# Mutations in a nanobody designed against an Hpt domain-containing protein

The target was an Hpt domain-containing protein from unclassified Betaproteobacteria.

Target sequence: MKSFATVVASEMTRMPPARPHTYNDFDLAAVRDVIGERPDVLLELVMLANKVGGEQMAEVNASAAARDLARLRFAAHNLRNTLTFLHATKAMAVAERVESLATHHEYVIPSELLMQLNVAFEDVLADLSYFFQFES

Starting nanobody (VHH), numbered sequentially along the chain: QVQLVESGGGLVQAGGSLRLSCAASGYTSSIYSIGWYRQAPGKERELVAGIEIGNGRTYYADSVKGRFTISRDNAKNTVYLQMNSLKPEDTAVYYCAAKVATPSLERYWGQGTQVTVSS

Computed backbone of the complex, before any changes:
Amino acid sequence: MKSFATVVASEMTRMPPARPHTYNDFDLAAVRDVIGERPDVLLELVMLANKVGGEQMAEVNASAAARDLARLRFAAHNLRNTLTFLHATKAMAVAERVESLATHHEYVIPSELLMQLNVAFEDVLADLSYFFQFES
Amino acid sequence: QVQLVESGGGLVQAGGSLRLSCAASGYTSSIYSIGWYRQAPGKERELVAGIEIGNGRTYYADSVKGRFTISRDNAKNTVYLQMNSLKPEDTAVYYCAAKVATPSLERYWGQGTQVTVSS
């Protein structure tokens, strides 16, 4: 069985300030406003992002594969709303672009843009999970 | 209800390697994640690497990316930290800690293992 996906070795590790993780798409102040000082609410937020966001991302992928632009518009819209609630502004912008193209174009959404959205969404999940698992 | 025991620390020359182990016992099915943290004298404790138990997702501090690898042996309830290309700056007490599904969602810590990297 293969080990973890091959990690591209960093040639040189910088000596940053004592910060264990650099967030890609995470707004600490906004998250704290949503959860207060309640770790159970934070867990619920993480579960929402994984379950609801995950289902929405899967629906985006499925509707794009089916070339169903009306379905894709609806899926991208729902995902954008979830990302807005999470204050994930980078991923929200990508979802907005997918929604716009599905609304205003009759052509297939570029595969590169869909890949960008999937990566951005995974970064949101990773940042929320990291905060819950290791910094909260 | 969860116990963690670190092992594998020691003295090693710069450029060398060590493998740390974190053996978990007790109610291990309640563990969400295990992280390796380190604390050098006079410094704050910092996360070095982490792994989520359910999905295998891993995280690394920028200072160790490409040199350290966290991994898990499901059969033994053990998490490893492979530390390669060690530098004197990696000298610290290394702790493993688990985030656990309890009402307080607390983090449980091991006792620590010393890693000393000589130049």

None of these nanobodies was made or assayed, and all structures and effects on binding are computational predictions.

## Variant 1: R57→N

The CDR2 mutation R57→N scored below the starting nanobody. The arginine had formed a salt bridge with target E122 and rested against target A126, whereas the asparagine variant could not be placed reliably on the target. Asparagine is shorter and uncharged, so a loss of reach and of charge pairing plausibly contributed.

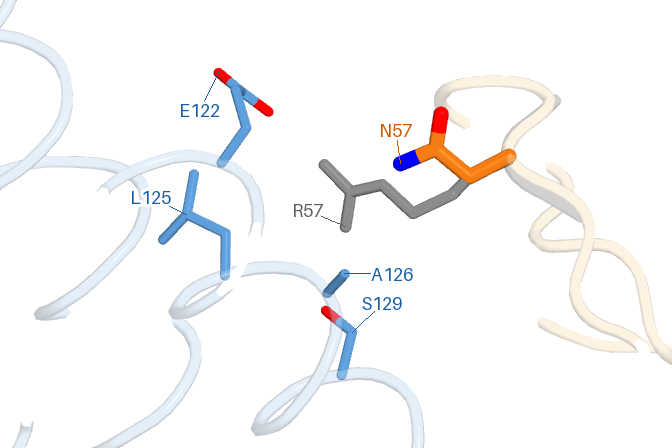
R57→N overlaid on the parent pose near target E122, L125, A126 and S129, with the old side chain in gray, the new one in orange and target residues in blue. These views use one predicted model apiece and draw its polar contacts as dashes; some don't hold up in repeat predictions, and the text doesn't count them.

## Variant 2: L105→F

With L105→F in CDR3, predicted affinity increased relative to the starting nanobody. The leucine had lain against target P39, L43 and F132, and phenylalanine kept these contacts while also reaching target D40. The larger aromatic side chain probably covered this mostly nonpolar patch more fully. The pose also shifted, and nanobody K99 gained a contact with target Q133 and a hydrogen bond to the backbone of target S136, so some of the benefit may have been indirect. This variant became the parent sequence.

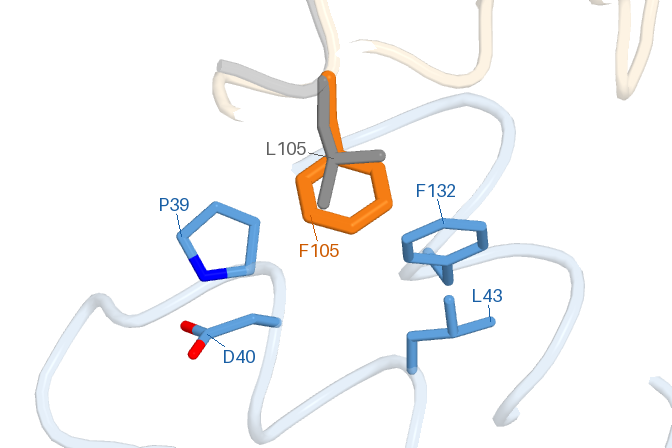
L105→F beside target P39, D40, L43 and F132, with the previous nanobody overlaid on the new pose.

## Variant 3: Y32→L and E52→W

The variant combining Y32→L in CDR1 with E52→W in CDR2 was predicted to bind far worse than the parent sequence. Y32 had contacted target F132 and E52 had contacted target Q133, but no dependable pose emerged after the mutations. The bulky tryptophan may have crowded the target helix, or the branched leucine may have fitted F132 poorly. Because the mutations were made together, their effects could not be separated, and neither was kept.

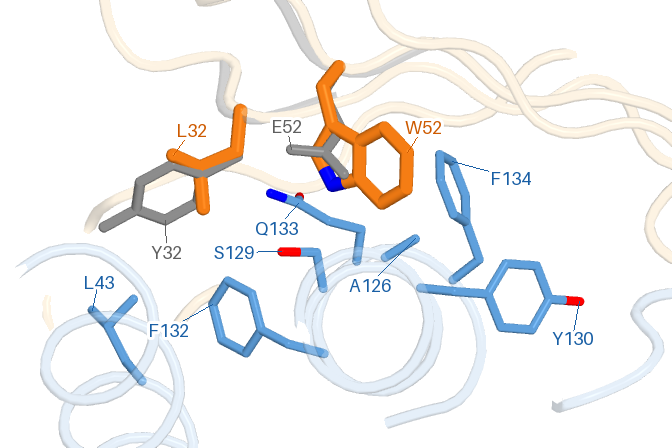
Y32→L and E52→W overlaid on the parent pose, with target residues including Y130, F132, Q133 and F134.

## Variant 4: R57→V

R57→V in CDR2 caused a large decrease in predicted affinity. In the current parent sequence, the arginine lay along target L125 and A126, without the earlier salt bridge to E122. With valine, the position of the nanobody became uncertain. Although valine is hydrophobic, it is short and branches close to the backbone. Taken with R57→N, the result suggested that a long side chain was needed to reach this helix, whatever the contribution of charge.

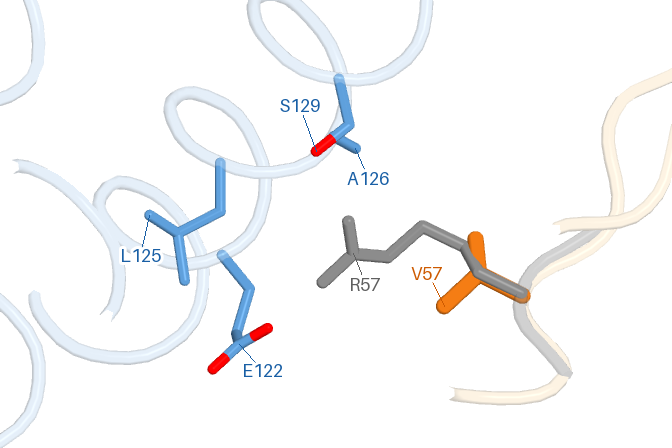
R57→V overlaid on the parent pose near target E122, L125, A126 and S129.

## Variant 5: Y59→S

The CDR2 variant Y59→S scored below the parent sequence. The tyrosine had packed against target A126, Y130 and F134 and formed a hydrogen bond to the backbone of A126. The serine variant gave no reliable binding mode. Serine retains a hydroxyl group but has neither the reach nor the nonpolar surface of the ring, and it probably left the target's aromatic side chains poorly covered.

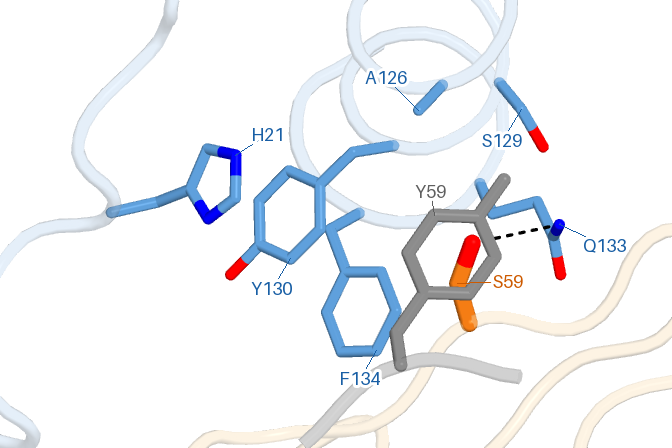
Y59→S with surrounding target residues, including A126, Y130 and F134.

## Variant 6: F105→H

Predicted affinity decreased with F105→H in CDR3. Phenylalanine had contacted target P39, D40, L43 and F132, while the histidine variant could not be positioned with any certainty. Histidine is also aromatic, but its smaller, more polar ring is costlier to remove from water. This patch therefore appeared to favor hydrophobic surface over aromatic character alone, and F105 was retained.

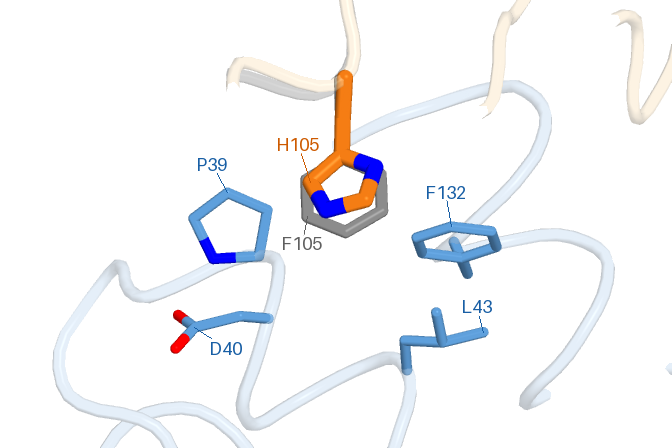
F105→H overlaid on the parent pose beside target P39, D40, L43 and F132.

## Variant 7: E52→V and N55→D

Together, the CDR2 mutations E52→V and N55→D were predicted to bind better than the parent sequence. The glutamate had contacted target Q133, and valine contacted both Q133 and F134. Neither asparagine nor aspartate at position 55 engaged the target consistently. The pose shifted, and nanobody Y59 gained a hydrogen bond to the backbone of target Y130.

A compact nonpolar side chain may have suited the surface beside F134 better than a carboxylate did. However, N55→D could have altered the loop conformation, and neither mutation was tested alone. Both were carried into the new parent sequence.

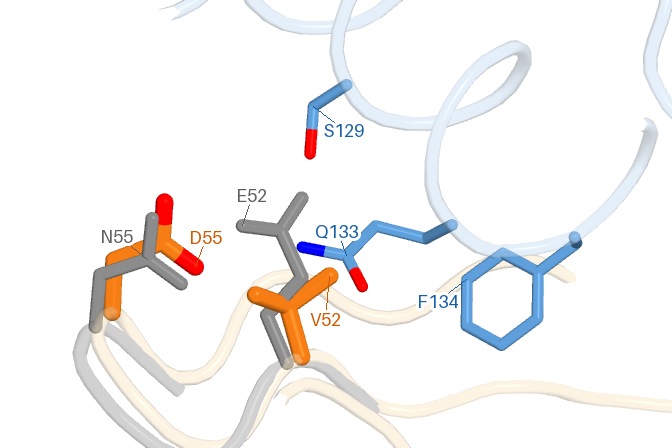
E52→V and N55→D, shown with target S129, Q133 and F134.

## Variant 8: I34→V and G35→R

The CDR1 pair I34→V and G35→R scored far below the parent sequence. Both original residues had only grazed target F134, yet the variant had no well-defined pose. Replacing glycine with a long, charged side chain could have taken up room needed by F134, while the smaller valine could have loosened the nanobody's own packing. The pair did not distinguish these possibilities, and it was discarded.

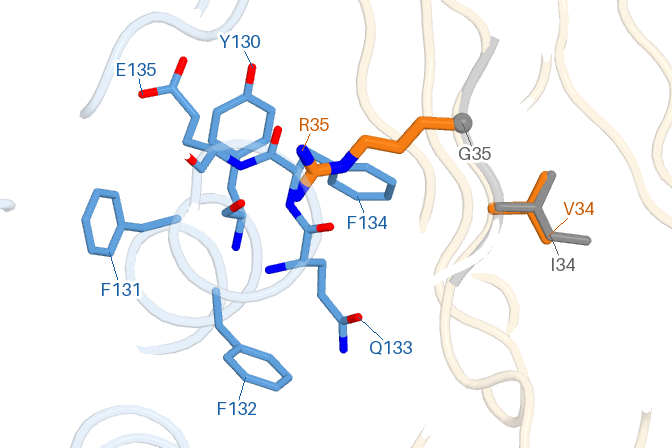
I34→V and G35→R overlaid on the parent pose beside target residues Y130 through E135.

## Variant 9: Y32→M

Y32→M in CDR1 increased predicted affinity over the parent sequence. Methionine lay against target F132, as tyrosine had, so the contacts alone did not explain the gain. Its flexible, sulfur-containing side chain often fits well against aromatic rings and may have adapted more closely to F132. The result showed that a ring was not required at position 32, and the variant became the parent sequence.

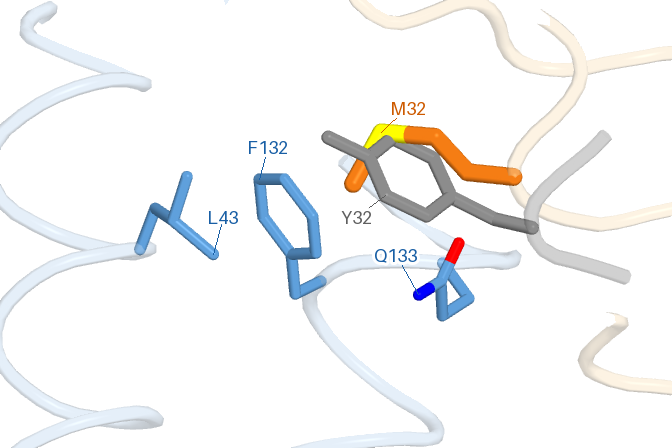
Y32→M near target L43, F132 and Q133.

## Variant 10: Y59→M and F105→Y

Combining Y59→M in CDR2 with F105→Y in CDR3 gave a variant predicted to bind worse than the parent sequence. Methionine still touched target Y130 and F134, but it lost the tyrosine's packing against A126 and its hydrogen bonds to the backbone of A126 and Y130. Y105 met the same target residues as F105, namely P39, D40, L43 and F132. Elsewhere, nanobody S33 gained a hydrogen bond to the backbone of target Q133, while nanobody R57 lost its salt bridge with target E122, which had been present again in the parent sequence.

A weaker hold on the helix around A126 was one plausible cause, although the added hydroxyl at position 105 may also have been unfavorable. Neither mutation was retained.

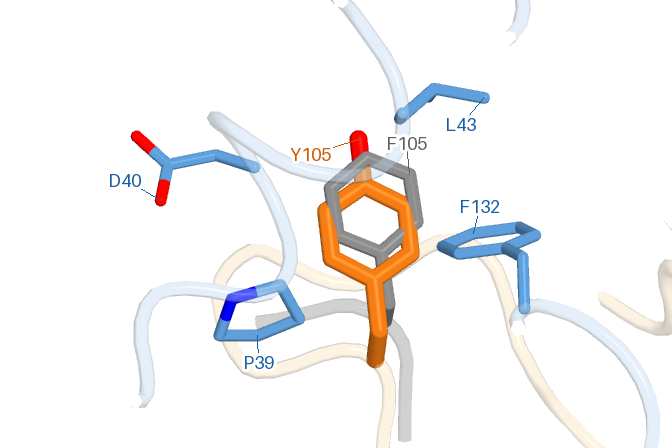
F105→Y beside target P39, D40, L43 and F132.

## Variant 11: T102→D

The CDR3 mutation T102→D left predicted affinity essentially unchanged. Neither threonine nor aspartate made a persistent contact with the target, consistent with a position where the added negative charge had little to interact with. The parent sequence kept T102.

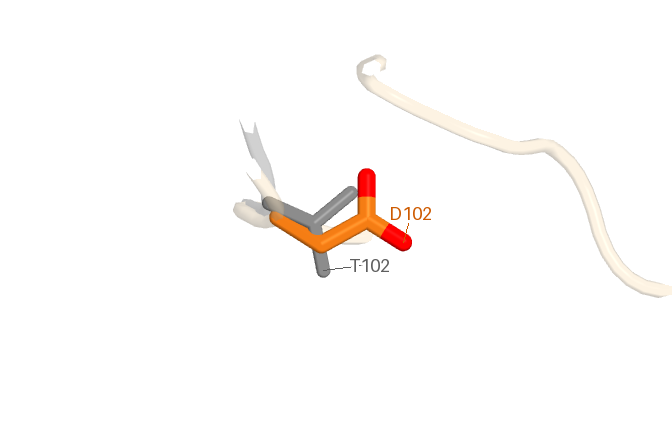
T102→D, with no target residue near enough to be shown.

## Variant 12: I34→M

I34→M in CDR1 scored about level with the parent sequence and was not adopted. Methionine, like isoleucine, made only marginal contact with target F134. This tolerance suggested that G35→R had been the more disruptive mutation in variant 8, although valine itself was never tested alone at position 34.

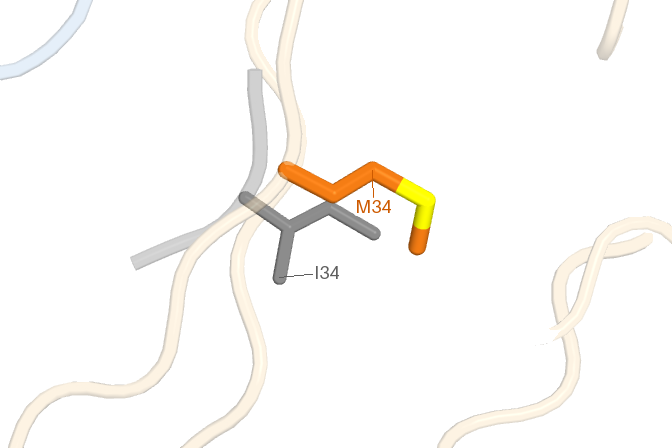
I34→M, with no target residue lying close enough to appear.

## Variant 13: Y59→K

Predicted affinity decreased sharply with Y59→K in CDR2. The tyrosine had covered target A126, Y130 and F134 and hydrogen-bonded to the backbone of A126 and Y130, whereas the lysine variant yielded no trustworthy pose. Lysine has length, but it offers no flat surface and would bring a charge into a largely nonpolar site. Together with Y59→S, this pointed to a preference for a broad, uncharged side chain, and Y59 stayed in place.

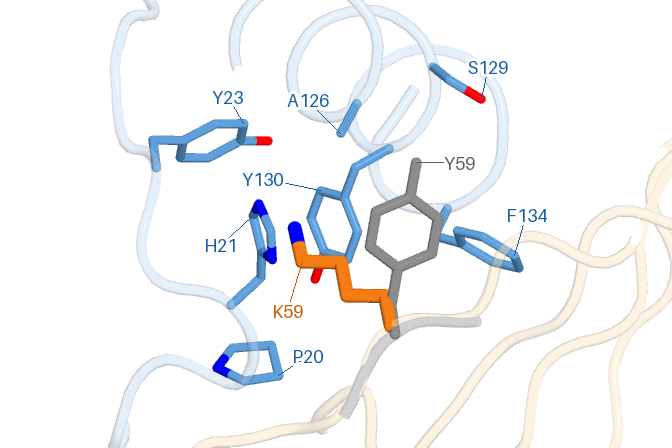
Y59→K overlaid on the parent pose among target residues including P20, H21, A126, Y130 and F134.

## Variant 14: I51→W and Y59→F

The variant carrying I51→W and Y59→F, both in CDR2, scored above the parent sequence. Tryptophan only brushed target F134, as isoleucine had. Phenylalanine preserved the packing against target A126, Y130 and F134 but, lacking a hydroxyl, made neither of the hydrogen bonds to the target backbone.

Those bonds were thus dispensable in this variant, suggesting that the ring was the feature that mattered at position 59. The gain could have come from removing a partly buried polar group or from W51 reshaping CDR2, and the contacts did not decide between them. Both mutations entered the parent sequence.

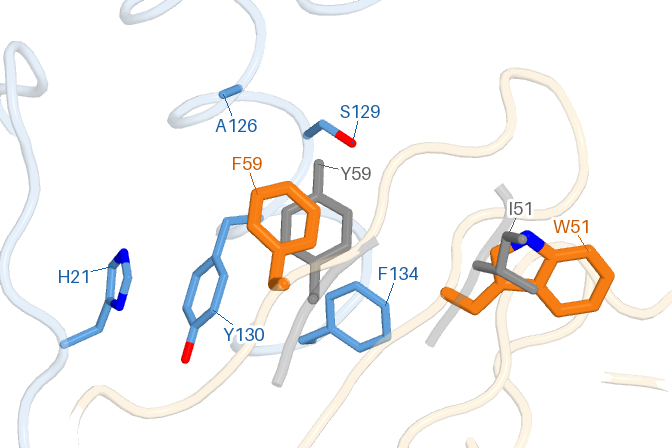
I51→W and Y59→F, shown with target H21, A126, S129, Y130 and F134.

## Variant 15: S33→I

With S33→I in CDR1, the nanobody was predicted to bind much worse than the parent sequence. The serine had formed a hydrogen bond with target Q133 and sat against both Q133 and F134. No reliable complex was obtained with isoleucine, whose side chain cannot form that bond and was probably too bulky for the space. S33 was kept.

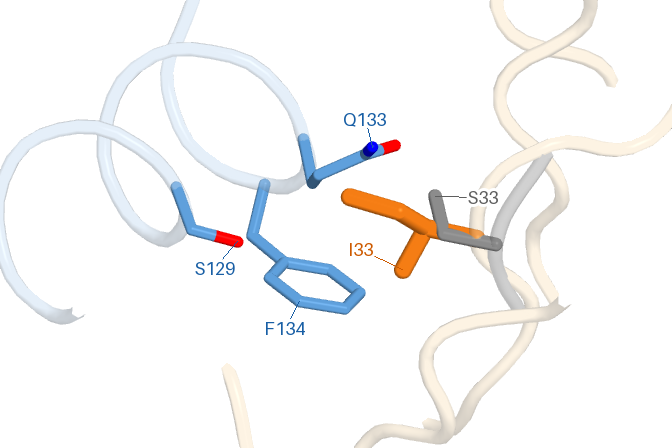
S33→I overlaid on the parent pose near target S129, Q133 and F134.

## Final design

The best design was variant 14, which scored far above the starting nanobody and had a confidently predicted interface. It carried Y32→M, I51→W, E52→V, N55→D, Y59→F and L105→F.

Final nanobody: QVQLVESGGGLVQAGGSLRLSCAASGYTSSIMSIGWYRQAPGKERELVAGWVIGDGRTFYADSVKGRFTISRDNAKNTVYLQMNSLKPEDTAVYYCAAKVATPSFERYWGQGTQVTVSS

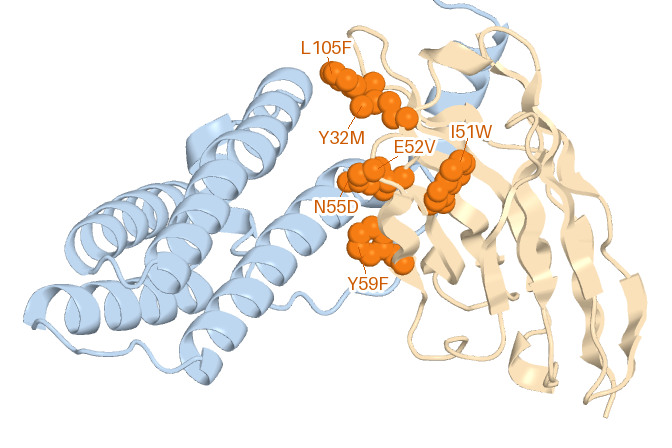
The final complex, with the target in pale blue, the nanobody in pale orange and the side chains that differ from the starting sequence as orange spheres.

## What the predictions favored against this target

The modelled interface centered on the target's C-terminal helix, especially Y130, F132, Q133 and F134. Nanobody K99 and R107 lay against this segment, with K99 hydrogen-bonding to the backbone of target F132 and R107 to that of Q133 and S136. In the framework, Y37 bonded to the backbone of target F134, and L47 contacted target Y130 and F134. Nanobody E44, R45 and E46 engaged the target loop at R19, with E46 forming a salt bridge. None of these nanobody positions was varied, so their preferences remained untested.

The predictions favored hydrophobic side chains over the target's nonpolar patches: phenylalanine at nanobody position 105 against P39, L43 and F132, an aromatic ring at 59 against A126, Y130 and F134, and methionine at 32 against F132. Valine at 52 also appeared suitable, though it was assessed only together with D55. The favored polar residues were a small hydrogen-bonding serine at 33 for target Q133 and a long arginine at 57, able to lie along target L125 and A126 and pair with E122.

The predictions argued against short side chains at 57, small or charged ones at 59, a polar ring at 105 and a bulky nonpolar residue at 33. Large side chains at 35 and 52 were also suspect, on the weaker evidence of paired mutations. The single mutations at 34 and 102, positions with little or no target contact, offered no predicted gain.